Scientist: The binder covers a mostly helical face of WVELL protein from Jeotgalibacillus, where aromatic and aliphatic side chains lie among charged ones.

The target sequence is MMDHQRDELIQLLRSKDTNISYEKAGMLIDLLKEDFEATYAKAGYEYQGQEMAQRVVEQWIQSYGGRIHEIAAMNERYAAILSGDDDVKQ

The starting 92-residue minibinder is PSLKELEKRKRRKEIALEILDKLEKELKKKGVNSKEEFNKAADEIEERIIKENPEFPESIKAIFSFLRRMFPGDLKSDIKWLKQLKKIVKSQ

Folding the sequences together gives this model.
Amino acid sequence: MMDHQRDELIQLLRSKDTNISYEKAGMLIDLLKEDFEATYAKAGYEYQGQEMAQRVVEQWIQSYGGRIHEIAAMNERYAAILSGDDDVKQ
Amino acid sequence: PSLKELEKRKRRKEIALEILDKLEKELKKKGVNSKEEFNKAADEIEERIIKENPEFPESIKAIFSFLRRMFPGDLKSDIKWLKQLKKIVKSQ
Repeated sequence: MMDHQRDELIQLLRSKDTNISYEKAGMLIDLLKEDFEATYAKAGYEYQGQEMAQRVVEQWIQSYGGRIHEIAAMNERYAAILSGDDDVKQ
Repeated sequence: PSLKELEKRKRRKEIALEILDKLEKELKKKGVNSKEEFNKAADEIEERIIKENPEFPESIKAIFSFLRRMFPGDLKSDIKWLKQLKKIVKSQ
């Protein structure tokens, strides 16, 4: 149920970066939402942040999604997601 | 919500919009197009905004921590996202 919104963001990101796995895209999107929601709460805004988080992350993907590997390398946690677990050779 | 809480929400929204507006103007003015330049601009604006708004230092620090984490220092994309963030904040 709640995964419909998450799936929409994953599919949007993957439409811009065809090399990212569904699992890595999901992990990155979860981290982006968590980062925004923590900020929203610390900044003292009213609890309507879940819909806002969806909009914020959607617009971030629209702005940066085609260059996610280049941009995420600037953040250690995001870089670990993109470079980890999928390095296994077939 | 209390009248006091409504006033704080209004003030926080005003501060967030001021931050986004000042950041957009500074990025355009200087042509900020690297992560290092972005972080420097953010540091300068943060210091000024905290001095001007001493009642909300933790709110301001939280916003700037987010900005430094999320903006790569790519001028065109940063401006595009800043405009969308302003629209989203205004709609609250």

How should I read the trials?

Colleague: Every structure and effect here comes from a computer model's assessment of the interface, not from measurement. Each trial alters the current lead and is compared with it. Substitutions are in the binder, and the residues they touch are the target's.

Scientist: What does R9E/K35V do? R9 in helix 1 forms a salt bridge with E46, and K35 in helix 2 touches M74.

Colleague: It is predicted to diminish binding. E9 lies against Y45 without the bridge, and V35 has no steady partner. Either loss could matter.

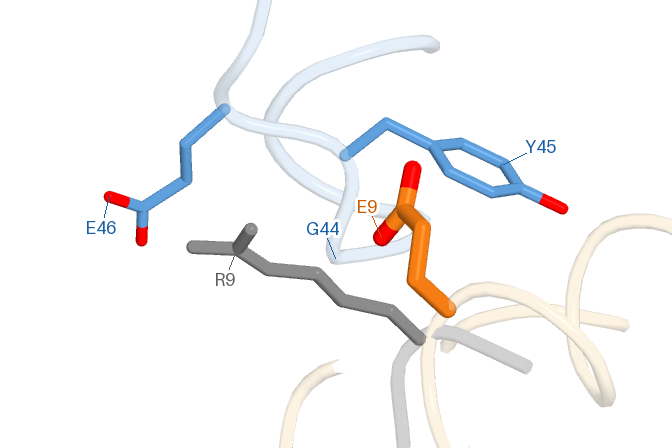
R9E near target G44, Y45 and E46, with the old side chain gray, the new orange and target residues blue. Each close-up shows one of several predicted models, with close polar atoms joined by dashes; the text counts only contacts that most of the models share.

Scientist: And R12G/F66L? R12 hydrogen-bonds to the G44 backbone, while F66 in helix 3 rests on D35, F36 and T39.

Colleague: Predicted binding diminishes. L66 keeps those neighbors, but G12 only grazes the target, so losing the arginine may contribute.

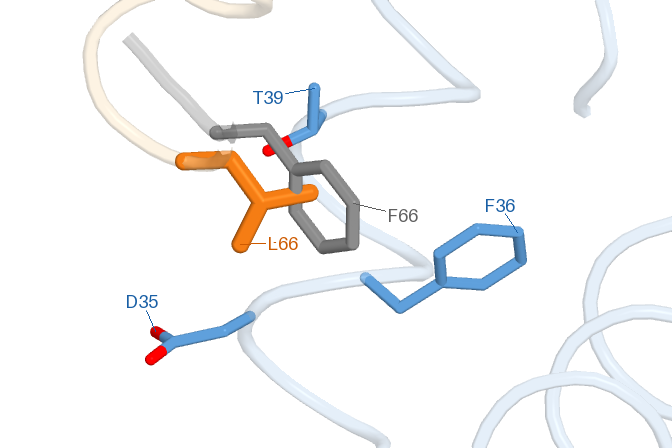
F66L with target D35, F36 and T39.

Scientist: S77 in helix 4 touches Y64 and hydrogen-bonds to the S63 backbone. What about S77A?

Colleague: Binding is predicted to stay about the same. A77 still meets Y64, so the hydroxyl seems dispensable. The lead keeps serine.

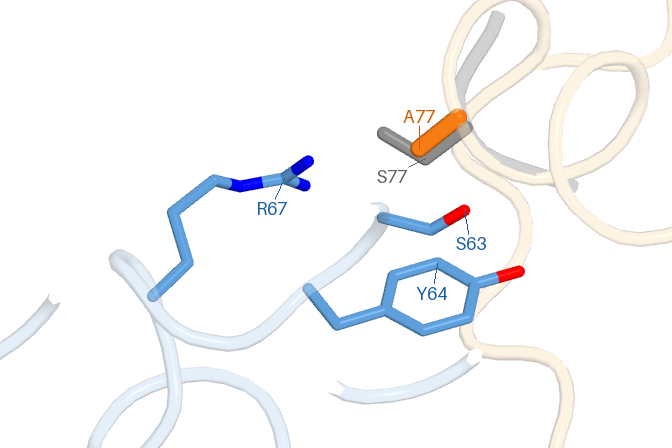
S77A with target S63, Y64 and R67.

Scientist: What if F66I alone replaces the ring over D35, F36 and T39?

Colleague: That is predicted to diminish binding sharply. I66 touches only F36 and T39, and binder R69 loses its hydrogen bond to T39. A short, branched side chain probably covers this patch poorly.

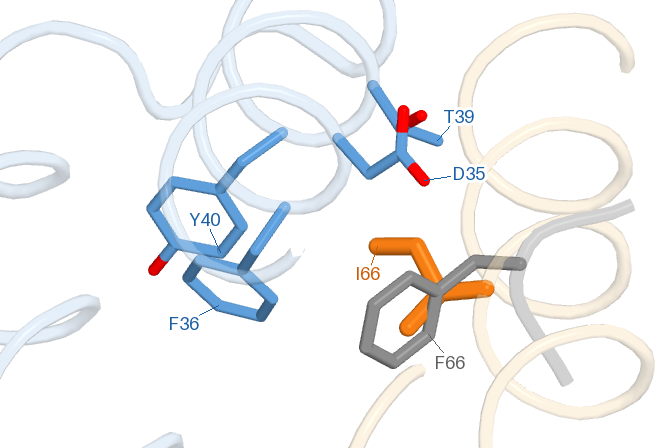
F66I with target D35, F36, T39 and Y40.

Scientist: How about R12K/K35A, changing the partners of G44 and M74?

Colleague: Predicted binding is greatly diminished. K12 hydrogen-bonds to the A43 backbone instead of G44, and A35 lets go of M74. Keeping the charge at 12 is not enough for this pair.

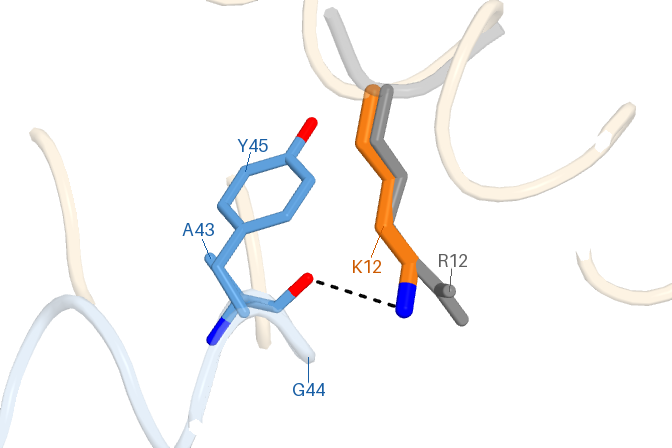
R12K with target A43, G44 and Y45.

Scientist: In helix 4, D78 hydrogen-bonds to Y64 and V89 skims M52. What happens with D78E/V89A?

Colleague: The pair is predicted to diminish binding severely. The binder has no reliable placement, so contacts cannot explain why.

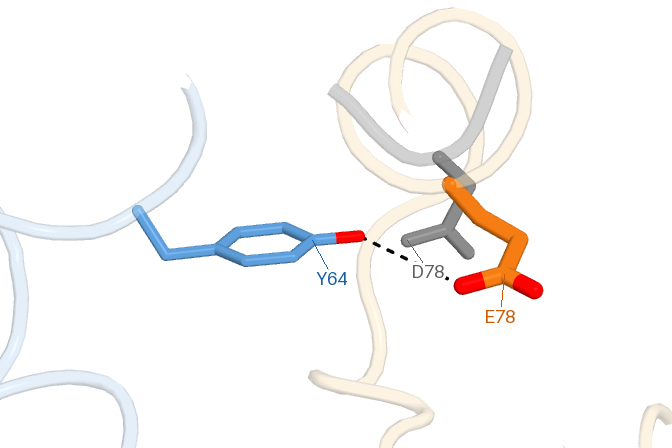
D78E with target Y64.

Scientist: W81 lies against Q59, W60 and Y64 and hydrogen-bonds to the V56 backbone. What does W81F do?

Colleague: It is predicted to boost binding and becomes the current lead. F81 keeps the packing without the hydrogen bond, suggesting that the smaller ring suits this aromatic patch better.

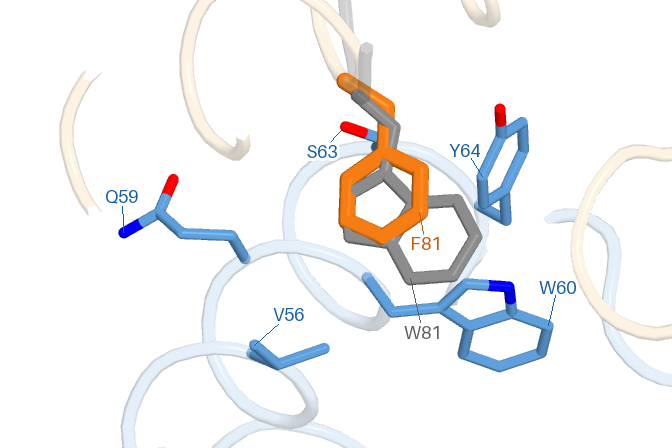
W81F with target V56, Q59, W60, S63 and Y64.

Scientist: And S91G, where the serine hydrogen-bonds to R55?

Colleague: Predicted binding barely moves, and the lead stands. G91 loses the contact, but the backbone of binder Q92 picks up R55, perhaps compensating.

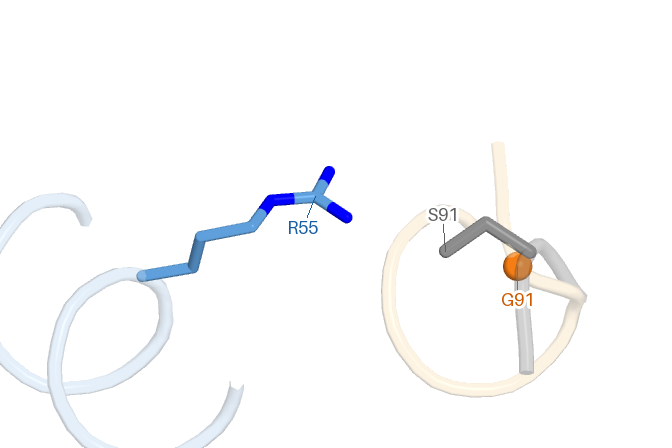
S91G with target R55.

Scientist: What about F71M/S91E? F71, in a loop, brushes Y64, and S91 has that bond to R55.

Colleague: Together they are predicted to boost binding, and both carry forward. E91 forms a salt bridge with R55, while M71 only grazes Y64 and M74. Charge pairing is a plausible reason, though neither substitution is isolated.

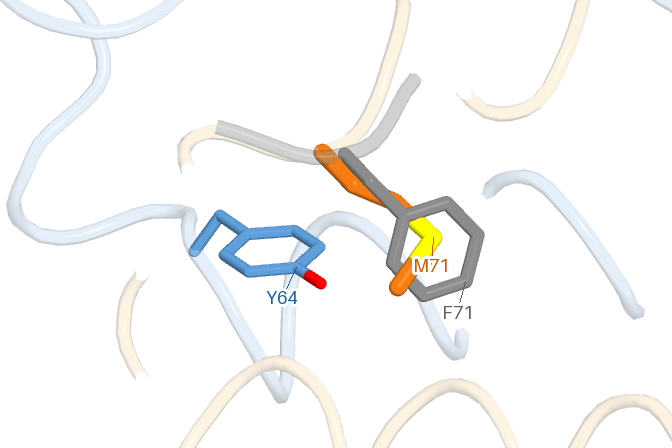
F71M with target Y64.

Scientist: How does I63E/F81L fare? I63 lightly touches T39 and A43, and F81 sits against Q59, W60 and Y64.

Colleague: It is predicted to diminish binding greatly, and the binder docks differently. E63 hydrogen-bonds to Y64 and L81 meets M74. The added charge or the missing ring could disfavor the original placement.

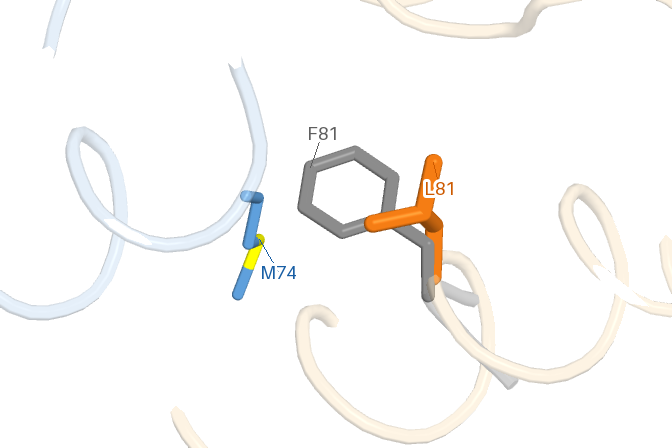
F81L with target M74, the old binder laid onto the new pose.

Scientist: I88 in helix 4 nestles against M52, R55 and V56. What about I88Q?

Colleague: The model has it diminishing binding. Of those neighbors, Q88 keeps only R55. A polar amide is probably a poor match for nonpolar M52 and V56.

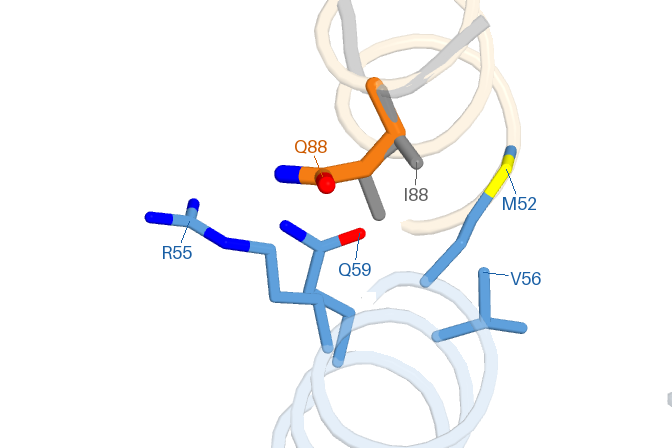
I88Q with target M52, R55, V56 and Q59.

Scientist: And A62V, where the alanine in helix 3 touches K42?

Colleague: Predicted binding is essentially unchanged. V62 also reaches T39, so there seems to be room but little to gain. Alanine stays.

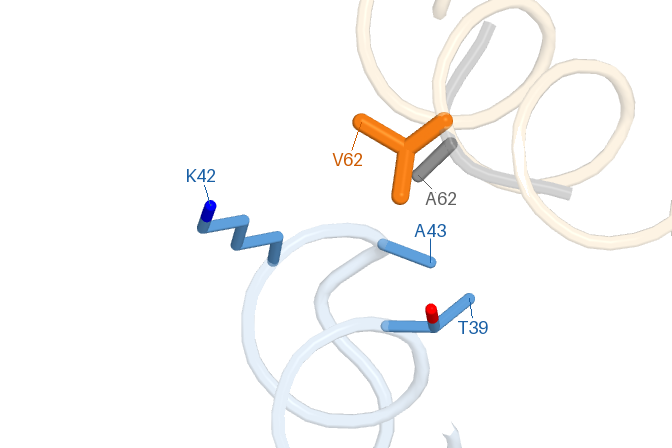
A62V with target T39, K42 and A43.

Scientist: What does S59T/M70P do? S59 touches A43, and M70 in helix 3 contacts L32, D35, W60 and Y78.

Colleague: Binding is predicted to diminish steeply. T59 still meets A43, but P70 retains only W60. Proline lacks methionine's reach and may also distort the helix.

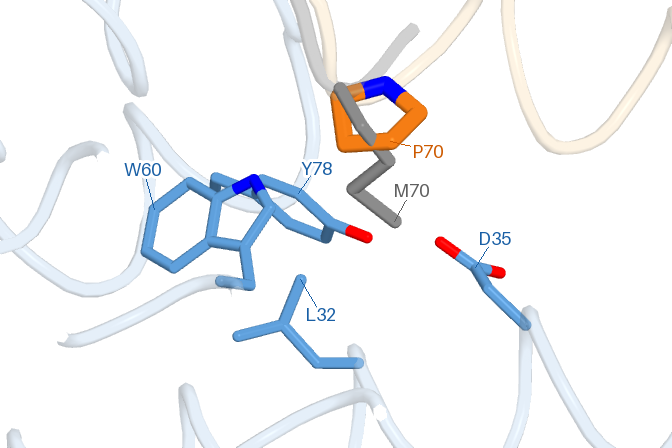
M70P with target L32, D35, W60 and Y78.

Scientist: How about F66N/E91Q, replacing the ring over D35, F36 and T39 and the salt bridge to R55?

Colleague: That combination is predicted to diminish binding. N66 hydrogen-bonds to D35 but leaves F36, and Q91 hydrogen-bonds to R55. These bonds apparently do not make up for the ring and the charge together.

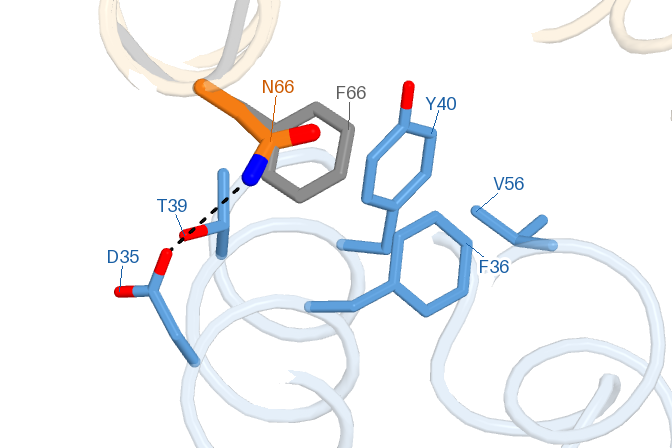
F66N with target D35, F36, T39, Y40 and V56.

Scientist: And R9L/K80L? R9 has no steady partner in the current lead, and K80 skims Q62 and S63.

Colleague: Predicted binding diminishes. L9 finds no partner either, and L80 rests on S63. The contacts offer no clear explanation.

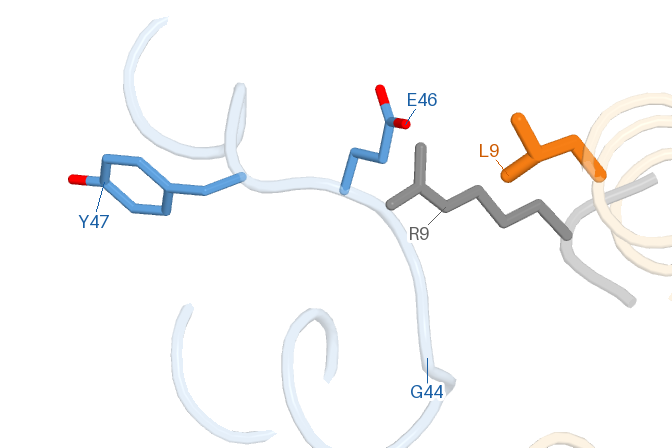
R9L with target G44, E46 and Y47.

Scientist: What about S59T/F66W, with S59 against A43 and F66 on D35, F36 and T39?

Colleague: A boost in binding is predicted, making this the current lead. T59 hydrogen-bonds to the A43 backbone, and W66 trades D35 for V56 while keeping F36 and T39. The broader ring may cover more nonpolar surface, but either substitution could be responsible.

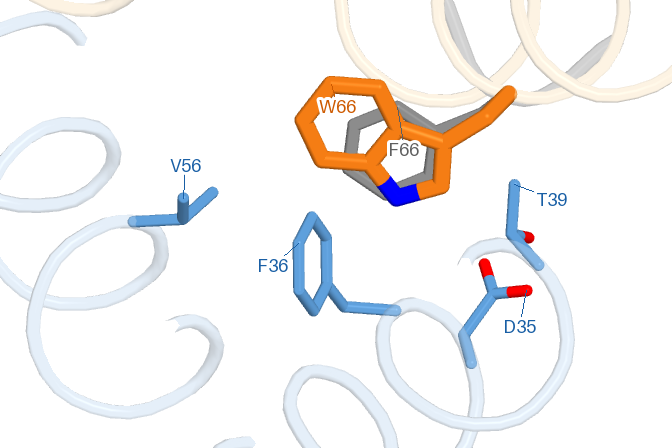
F66W with target D35, F36, T39 and V56.

Scientist: K35 touches M74, and F81 now meets Q59, W60, S63 and Y64. What does K35L/F81I do?

Colleague: It is predicted to diminish binding. L35 keeps M74, while I81 loses only S63. A flat ring may fit better here, although the lysine substitution clouds that inference.

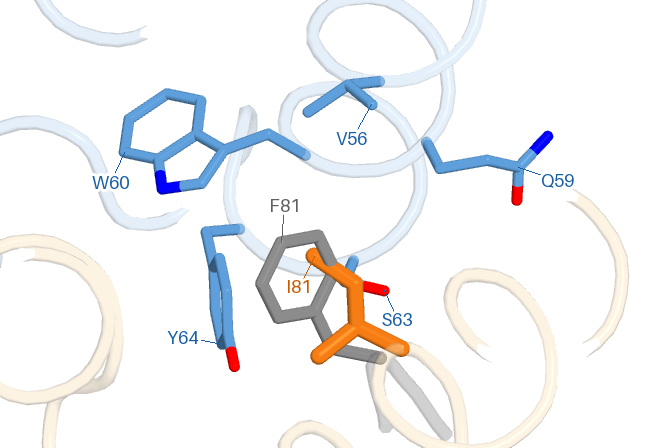
F81I with target V56, Q59, W60, S63 and Y64.

Scientist: And I49V/M70P? I49 in helix 2 has no steady target contact, while M70 touches L32, W60 and Y78.

Colleague: Predicted binding diminishes drastically. V49 stays off the interface, and P70 again keeps only W60. Proline is the likely cause, being common to this setback and the one with S59T.

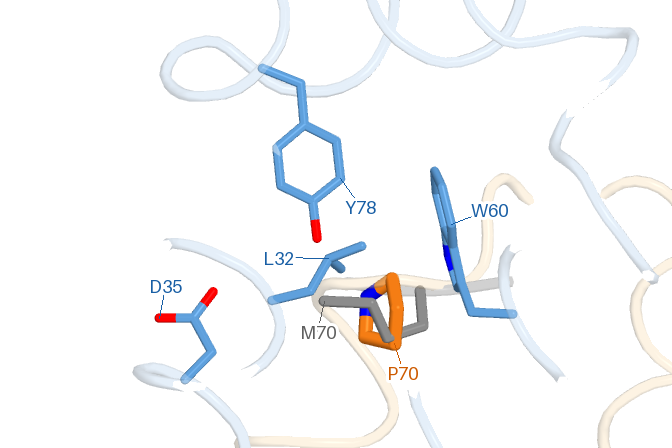
M70P with target L32, D35, W60 and Y78.

Scientist: Which design comes out best overall?

Colleague: The one carrying S59T/F66W/F71M/W81F/S91E. These substitutions are predicted to boost binding greatly over the start, with a confidently modelled interface.

Its sequence is PSLKELEKRKRRKEIALEILDKLEKELKKKGVNSKEEFNKAADEIEERIIKENPEFPETIKAIFSWLRRMMPGDLKSDIKFLKQLKKIVKEQ

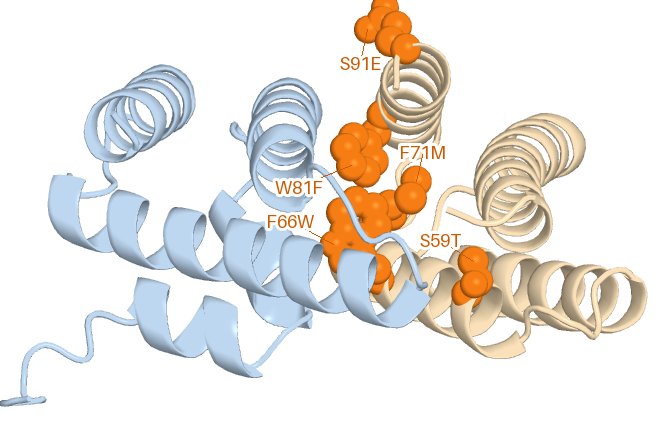
The final complex, with the target pale blue, the binder pale orange and side chains that differ from the start as orange spheres.

Scientist: So what does this target want from a binder?

Colleague: The predictions favor a nonpolar core built on helices 3 and 4. That means a large aromatic at 66 over target F36 and V56, methionine at 70 reaching L32, W60 and Y78, phenylalanine at 81 against W60 and Y64, and isoleucine at 88 over M52 and V56.

Around that core, they favor glutamate at 91 facing target R55, threonine at 59 beside A43, and keeping binder R12, K35 and D78, though this evidence comes from paired substitutions. Binder R69 and D74 form salt bridges with target D35 and R67 but are untested. Position 62 tolerates valine, and 77 alanine.

They disfavor isoleucine at 66, glutamine at 88 and, less certainly, proline at 70 or swapping either ring for another aliphatic or polar side chain.